# Substitutions in a minibinder against a uracil-DNA glycosylase-like protein

The target is a bacterial uracil-DNA glycosylase-like domain-containing protein.

Target sequence: MGHKYEKRGAKRLHKKPSEPEIAACRPWLEAELDLIKPSIIVCLGATAAQALMGKEARVTRIRGQFLPHEAAEYITATIHPSALLRMPEEEKRHEEYRLFVEDLRKVKEKLS

Starting minibinder: QEPRRYIEIIDDGEDDRRFLIRREGGRVRVIGYRARDVEAARRSGPVDLDFSIPDDLSPEERRELRRIYRRMLDILASQ

The predicted pose of the binder on its target:
């Protein structure tokens, strides 16, 4: 059986939770960005980062930096809030929360 | 006299959620929306954090996640 049953469960299901094929609707995303014309794009999580910066994008390498982008003056990324929620070790979770806050403070400061 | 500036936050949840932080002349407004509703978002709608939170979380997890989102928006909206 070569057919991929992957995620074709229910027709009501919003299958394809966050894949490059969702990002393959690139003209839709480009139209949104042309309408908004943001100064800074902030991607929360790897899926958003890959949709806008390519499938090799890594949040851990991008966070804390501001890169040029065709649709905004700058683009950056940070971890998704639910990743903080899922960290089992309290000390690591607290450290990552602090880094998340720092990432966002840099975004605010970049507009200054 | 400052121009209107946007920070667009792209959430990788299922509905392609967005938050806009609009900063203009010392004023800041936060708008949450789905990508399909982007034209409505330009008119400044109320923030709805619940659309950004997965349905499969416990009530405690939902409260904590909501707190994290609120903190993010507060930072970006601060003066």
């Amino acid at each position: 059986m070569g057919h991929k049953y992957e995620k074709r469960g229910a027709k009501r299901l919003h299958k394809k939770p966050s894949e490059p094929e969702i990002a393959a609707c690139r003209p839709w995303l480009e139209a949104e960005l042309d309408l908004i014309k943001p100064s800074i794009i902030v991607c929360l999580g790897a899926t958003a980062a890959q949709a806008l910066m390519g499938k090799e994008a890594r949040v851990t390498r991008i966070r804390g930096q501001f890169l040029p982008h065709e649709a905004a003056e700058y683009i950056t990324a940070t971890i998704h809030p639910s990743a903080l929620l899922r960290m089992p070790e309290e000390e690591k979770r607290h450290e990552e929360y602090r880094l998340f806050v720092e990432d966002l403070r840099k975004v605010k400061e970049k507009l200054s | 006299q400052e121009p209107r500036r946007y920070i667009e936050i792209i959430d990788d949840g299922e509905d392609d959620r967005r938050f806009l932080i609009r900063r203009e002349g010392g004023r800041v407004r936060v708008i949450g929306y789905r990508a399909r509703d982007v034209e409505a978002a330009r008119r400044s709608g109320p923030v709805d954090l619940d659309f950004s939170i997965p349905d499969d979380l416990s009530p405690e997890e939902r409260r904590e996640l909501r707190r994290i989102y609120r903190r993010m928006l507060d930072i970006l909206a601060s003066q």

Every structure and binding outcome described here is a computational prediction, not a measurement.

Trial 1. L20T/R23V/Y69W is made in the starting design, the first parent sequence. In the binder's second strand, Leu20 contacts target Ile36 and Arg23 contacts target Leu111, while Tyr69, in the second helix, rests against target Pro81. The predicted result for binding is a loss relative to the parent sequence. Trp69 reaches target Leu44 as well as Pro81 and Val23 keeps Leu111, but Thr20 only grazes Ile36. A thinner hydrophobic contact there may contribute, though no single substitution can be blamed. The set is dropped.

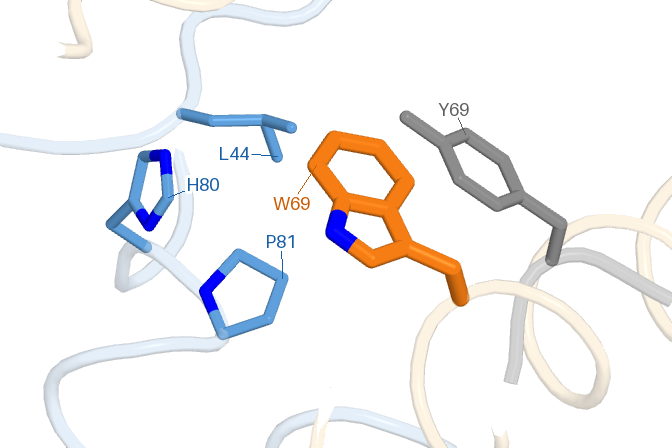
Y69W beside target Leu44, His80 and Pro81, with the old side chain gray, the new one orange and target residues blue. Only one of the repeated predictions is pictured each time, with dashes for its possible hydrogen bonds; the discussion ignores those that don't recur across predictions.

Trial 2. E8V/G13D/R23Q changes first-strand Glu8, which touches target Pro38 and lies near the like-charged target Glu32, along with loop Gly13, which has no lasting contact, and Arg23. Should it be adopted, the target is expected to be held about equally tightly. Val8 adds target Leu33 and Ile36, Asp13 brushes target His80, and Gln23 keeps Leu111. Relieving the charge repulsion brings no net benefit in this combination, and the parent sequence stays.

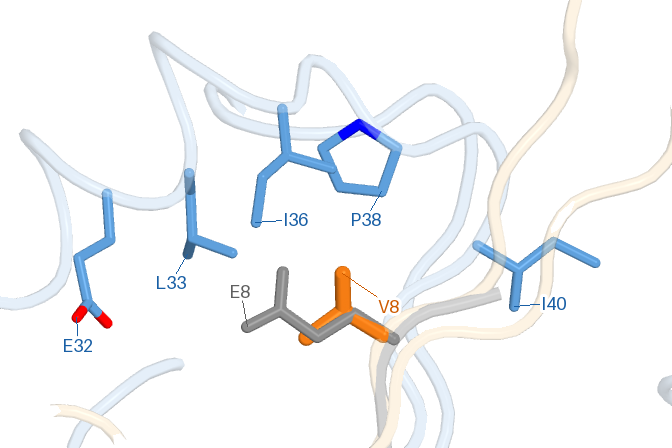
E8V with target Glu32, Leu33, Ile36, Pro38 and Ile40.

Trial 3. R5Q replaces a first-strand arginine that lies against target Leu111 and hydrogen-bonds to its backbone. When it is introduced, predicted binding holds steady. Gln5 keeps the contact without the hydrogen bond, suggesting that the bond is worth little. The parent sequence retains Arg5.

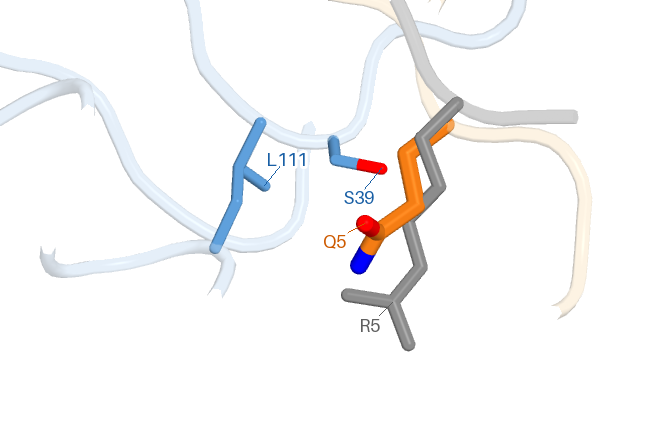
R5Q with target Ser39 and Leu111.

Trial 4. R18I/R42H/L76Q alters three binder sites. Arg18, in the second strand, forms a salt bridge with target Glu32; Arg42, in the first helix, contacts target Leu35 and Ile36; and Leu76, in the second helix, meets target Leu104 and Val107. The predicted binding outlook is strongly negative. The variant cannot be placed reliably on the target, so its contacts are unknown. Removing a salt bridge and putting a polar amide in a hydrophobic patch are both plausible causes. The set is discarded.

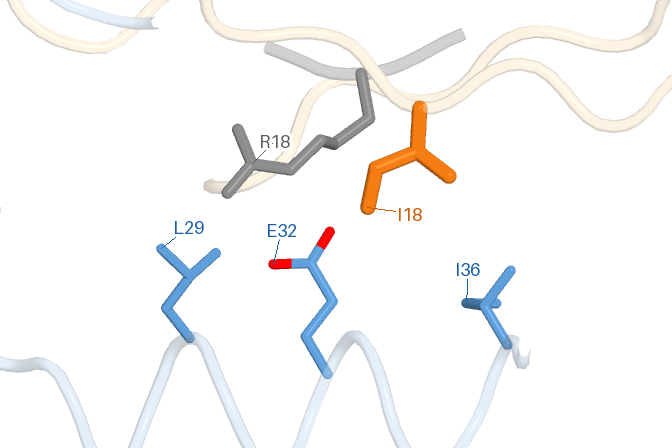
R18I, laid onto the parent's pose, with target Leu29, Glu32 and Ile36.

Trial 5. Y69N exchanges the binder ring that rests on target Pro81 for a small amide. Relative to the parent sequence, the variant is predicted to be a poorer binder. Asn69 hardly reaches Pro81. Aromatic rings sit well against proline, and losing that fit probably outweighs a new hydrogen bond from binder Arg42 to the backbone of target Leu35. Tyr69 stays.

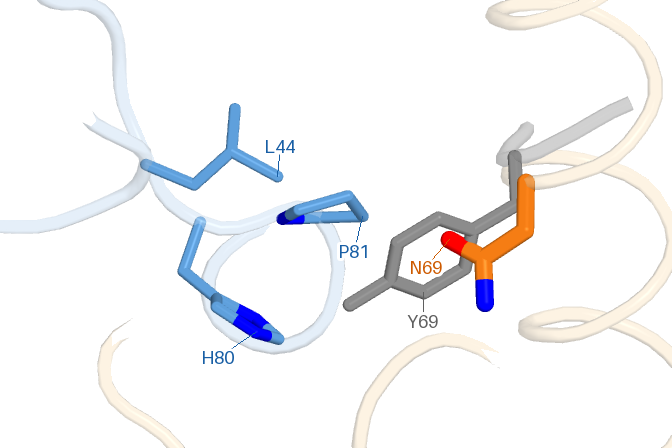
Y69N with target Leu44, His80 and Pro81.

Trial 6. E8Y/R42V/Y69L changes the binder residues beside target Pro38, Leu35/Ile36 and Pro81, respectively. The variant's affinity is estimated to be lower than that of the parent sequence. Tyr8 hydrogen-bonds to target Glu32 and adds Leu33 and Ile36, Val42 keeps only a faint touch on Ile36, and Leu69 still meets Pro81. Any benefit at position 8 seems outweighed by the other changes, and none is kept.

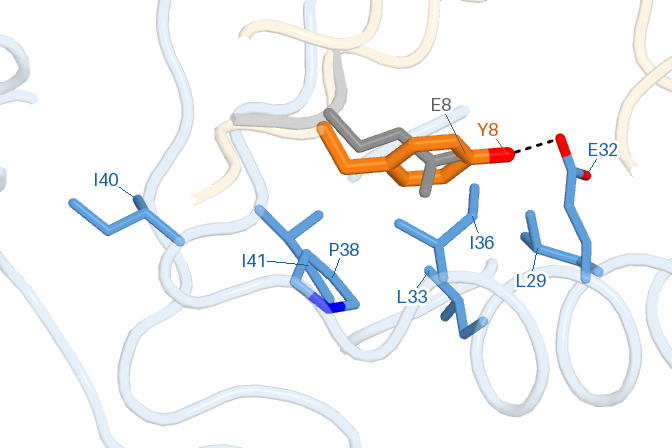
E8Y with target Leu29, Glu32, Leu33, Ile36, Pro38, Ile40 and Ile41.

Trial 7. I9W enlarges a first-strand binder residue that contacts target Leu44. The computed result is a large loss in binding relative to the parent sequence. Trp9 still touches Leu44 but finds no new partner, while binder Asp11 loses Leu44 and binder Arg23 loses target Leu111. The indole is probably too bulky for this site and disturbs its neighbors. Ile9 stays.

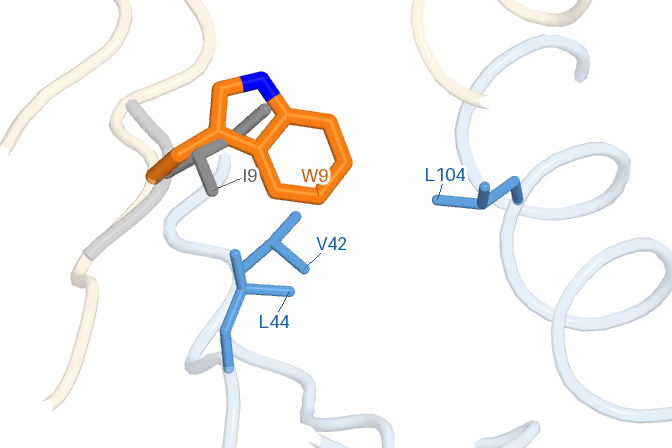
I9W with target Val42, Leu44 and Leu104.

Trial 8. Y69L is now tried alone at the binder position facing target Pro81. Should it be adopted, the target is predicted to be held far more weakly. Leu69 retains Pro81, but binder Asp11 and Arg42 lose target Leu44 and Leu35, respectively. The contacts do not explain why the drop exceeds that in trial 6, which includes the same substitution. With tryptophan, asparagine and leucine all appearing in poorer variants, tyrosine's particular shape and hydroxyl may matter, and it is retained.

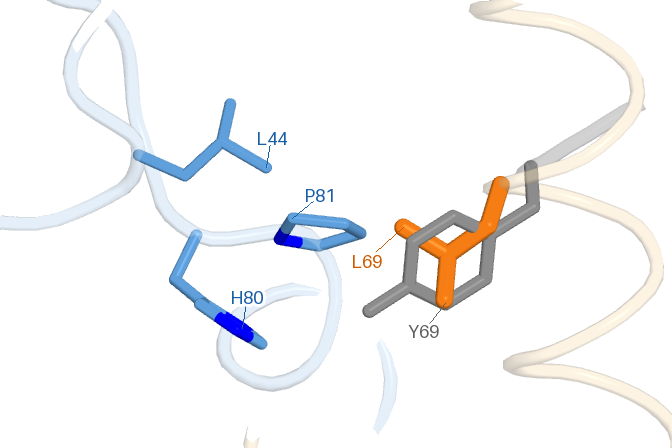
Y69L with target Leu44, His80 and Pro81.

Trial 9. D11P replaces the aspartate ending the binder's first strand, which contacts target Leu44 and hydrogen-bonds to target His80. When it is introduced, predicted binding improves. Pro11 touches these residues only lightly, but binder Asp12 gains hydrogen bonds to the backbone of target Ala46 and Ala48, alongside its bond to Thr47. Proline may fix the backbone so that Asp12 can cap the start of this target helix. Those bonds also appear in trial 2 without a gain, so added rigidity or one less acidic side chain may matter too. D11P joins the parent sequence.

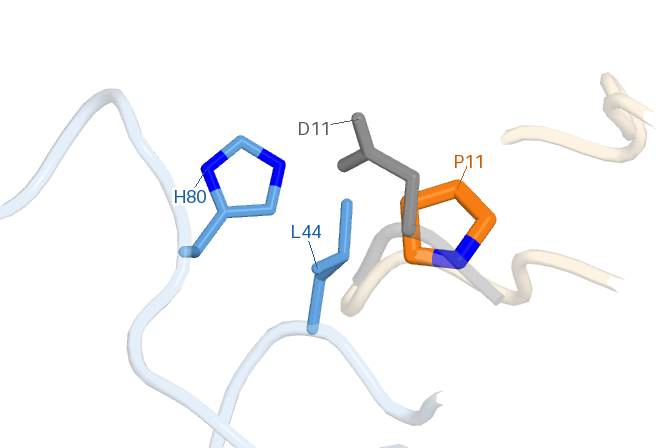
D11P with target Leu44 and His80.

Trial 10. R5K/I9V/S78D changes binder Arg5 at target Leu111, binder Ile9 at target Leu44, and Ser78, a residue in the binder's tail that hydrogen-bonds to target Lys108. The predicted binding outlook is neutral. Lys5 keeps Leu111 without the hydrogen bond, Val9 keeps Leu44, and Asp78 bonds to Lys108 through its backbone, forming no salt bridge. Position 9 appears to tolerate a smaller branched residue. The parent sequence is unchanged.

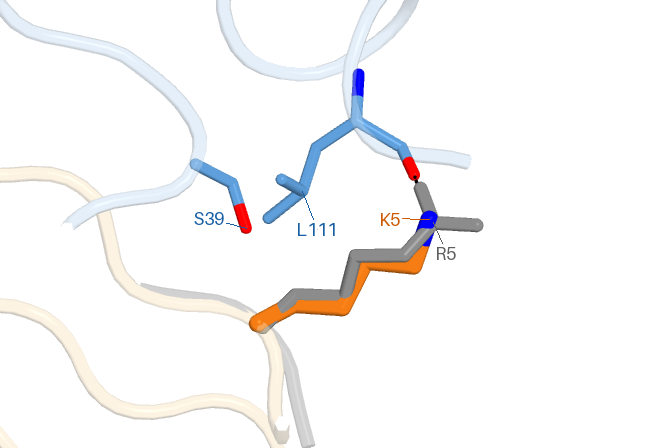
R5K with target Ser39 and Leu111.

Trial 11. V38P changes a residue in the binder's first helix that contacts target Glu32 and Ile36. Relative to the parent sequence, the variant is predicted to be a better binder. Pro38 keeps Glu32 and trades Ile36 for Leu35, while binder Tyr6 picks up Ile36 and binder Ile10 reaches target Leu52. Proline often suits the start of a helix, and may steady this one while offering a nonpolar face. V38P is carried forward.

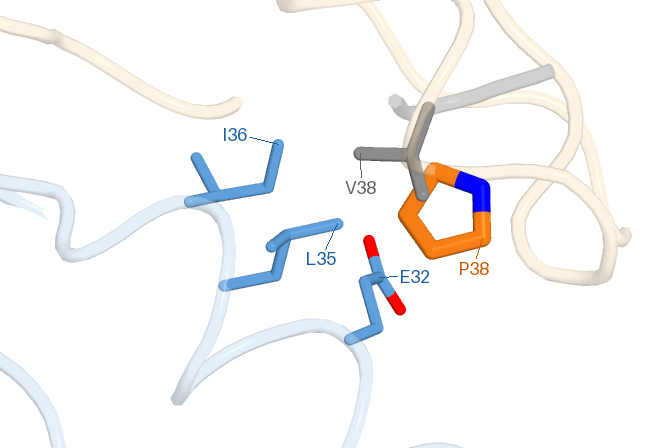
V38P with target Glu32, Leu35 and Ile36.

Trial 12. E2P/E8L/S44G combines changes at binder Glu2 and Ser44, loop residues with no persistent target contact, with another at Glu8, near target Glu32 and Pro38. The variant's affinity is estimated to be higher than that of the parent sequence. Leu8 keeps Pro38 and the backbone pairing with target Ile40 and Val42, without the charge repulsion, and binder Asp12 regains a backbone bond to target Leu44. Pro2 and Gly44 remain clear of the target. Losing the charge may help, but earlier variants lacking Glu8 show no gain, and the loop changes could contribute. All three enter the parent sequence.

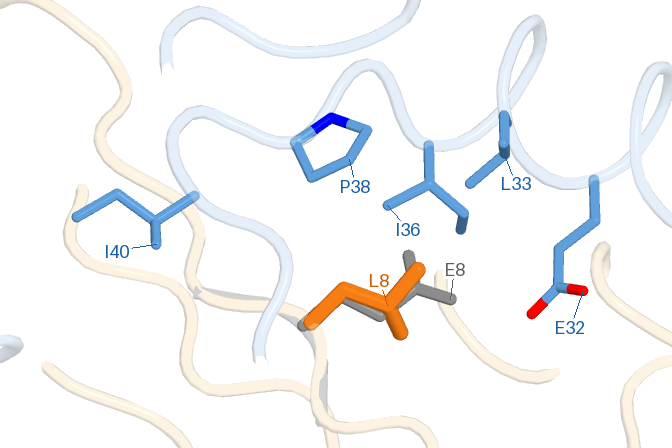
E8L with target Glu32, Leu33, Ile36, Pro38 and Ile40.

Trial 13. Y33N replaces a tyrosine in the binder's third strand that hydrogen-bonds to target Glu32 and lies against both Glu32 and Ile36. The modelled result is a large loss in binding relative to the parent sequence. Asn33 makes no lasting contact, and binder Glu39 loses target Leu35. Asparagine is presumably too short to supply either the hydrogen bond or the nonpolar cover. Tyr33 stays.

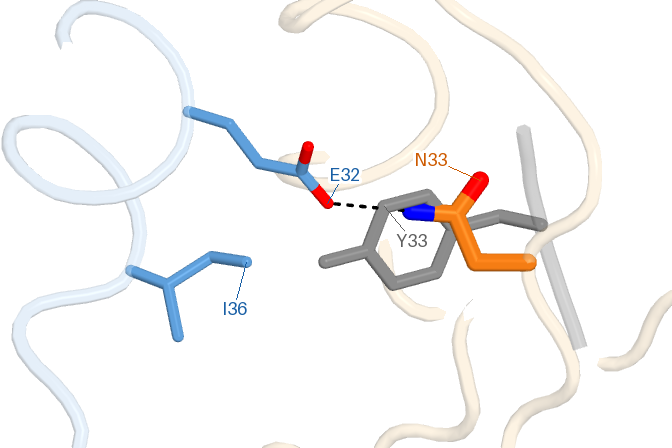
Y33N with target Glu32 and Ile36.

Trial 14. R18H replaces the binder arginine that forms a salt bridge with target Glu32. Should it be adopted, the target is expected to be held about as tightly as before. His18 still lies against Glu32 and hydrogen-bonds to it and to target Arg26. A hydrogen-bonding partner seems sufficient here, which suggests that loss of charge alone does not account for trial 4. The parent sequence keeps Arg18.

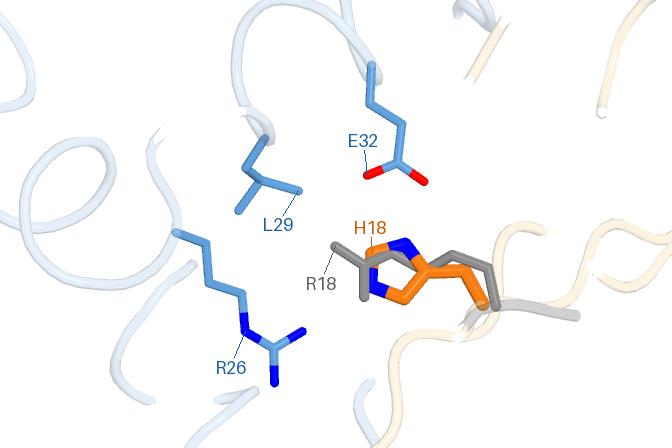
R18H with target Arg26, Leu29 and Glu32.

Trial 15. Y6W/Y33A/A35F changes binder Tyr6, which contacts target Ile36 and pairs by backbone with Ser39 and Ile40; binder Tyr33, at target Glu32 and Ile36; and binder Ala35, a loop residue that grazes Glu32. When the set is introduced, predicted binding declines sharply. Trp6 preserves the pairing and adds target Pro38, Phe35 remains marginal, and Ala33 loses touch with the target. Given trial 13, removal of Tyr33 is the likeliest cause. Nothing is kept.

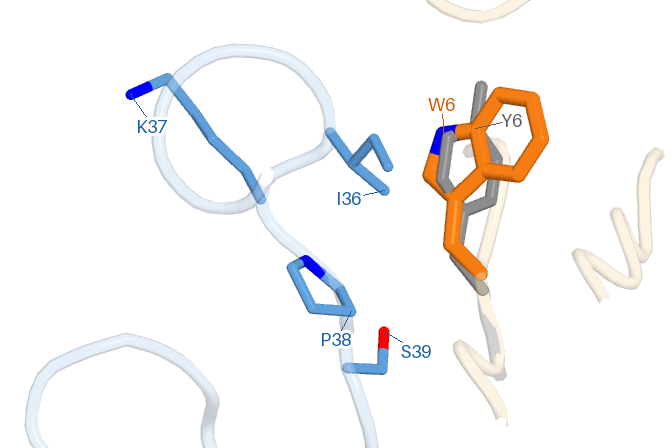
Y6W with target Ile36, Lys37, Pro38 and Ser39.

Trial 16. L76Y enlarges the binder's second-helix leucine that sits against target Leu104 and Val107. The predicted binding outlook is negative. Tyr76 hydrogen-bonds to the Leu104 backbone and reaches target Lys108 but gives up Val107, and binder Met72 loses target Phe100. The larger ring probably shifts the helix on its hydrophobic patch. Together with the glutamine in trial 4, this points to a preference for a medium aliphatic residue. Leu76 stays.

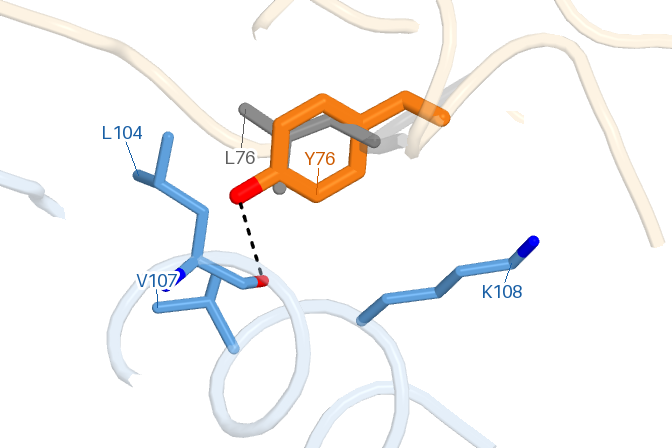
L76Y with target Leu104, Val107 and Lys108.

Trial 17. I7L/R18H/Y33S changes first-strand Ile7, which contacts target Val107 and Leu111, and the binder's two hydrogen-bonding partners of target Glu32. Relative to the parent sequence, the variant is predicted to be a much poorer binder. Leu7 adds target Ile40 and Val42 and His18 still bonds to Glu32, but Ser33 makes no stable contact. Since R18H alone is neutral and every variant lacking Tyr33 falls steeply, Y33S is the main suspect. The set is dropped.

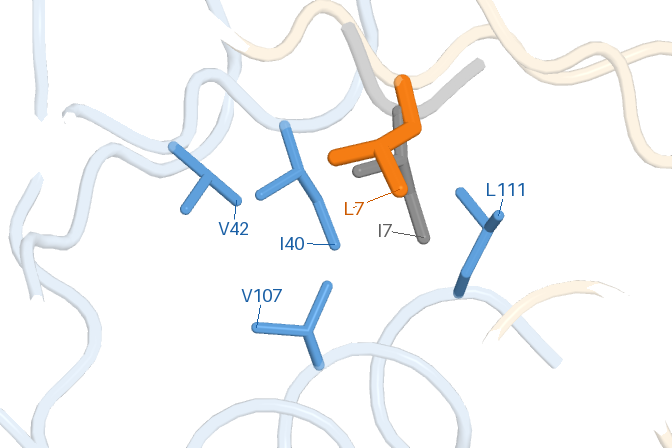
I7L with target Ile40, Val42, Val107 and Leu111.

The best design is the trial 12 variant, E2P/E8L/D11P/V38P/S44G. It is predicted to bind far better than the starting design, with a confidently modelled interface.

Final minibinder: QPPRRYILIIPDGEDDRRFLIRREGGRVRVIGYRARDPEAARRGGPVDLDFSIPDDLSPEERRELRRIYRRMLDILASQ

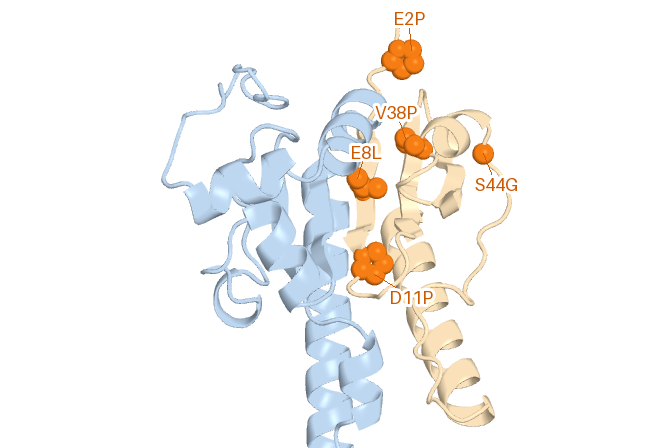
The final complex, with the target pale blue, the binder pale orange and side chains that differ from the start as orange spheres.

The predictions favor a binder whose first strand pairs with the target backbone from Ser39 to Leu44, with aliphatic side chains at positions 7 to 10 and Pro11 leading into Asp12, which bonds to the backbone of target Ala46 to Ala48. Around target Glu32, Leu35 and Ile36, they favor Tyr33, Pro38 and a hydrogen-bond donor such as arginine or histidine at position 18. On the second helix, they favor Tyr69 against target His80 and Pro81, and Leu76 against Leu104 and Val107. Binder Ile68, Met72 and Ile75 cover the adjoining hydrophobic surface but are never varied, while position 5 accepts several long polar residues.

The changes to avoid, by these predictions, are shortening Tyr33, replacing Tyr69, and putting a bulky aromatic residue at position 9 or 76. Less certainly, they also disfavor an acid at position 8 and a polar amide at position 76.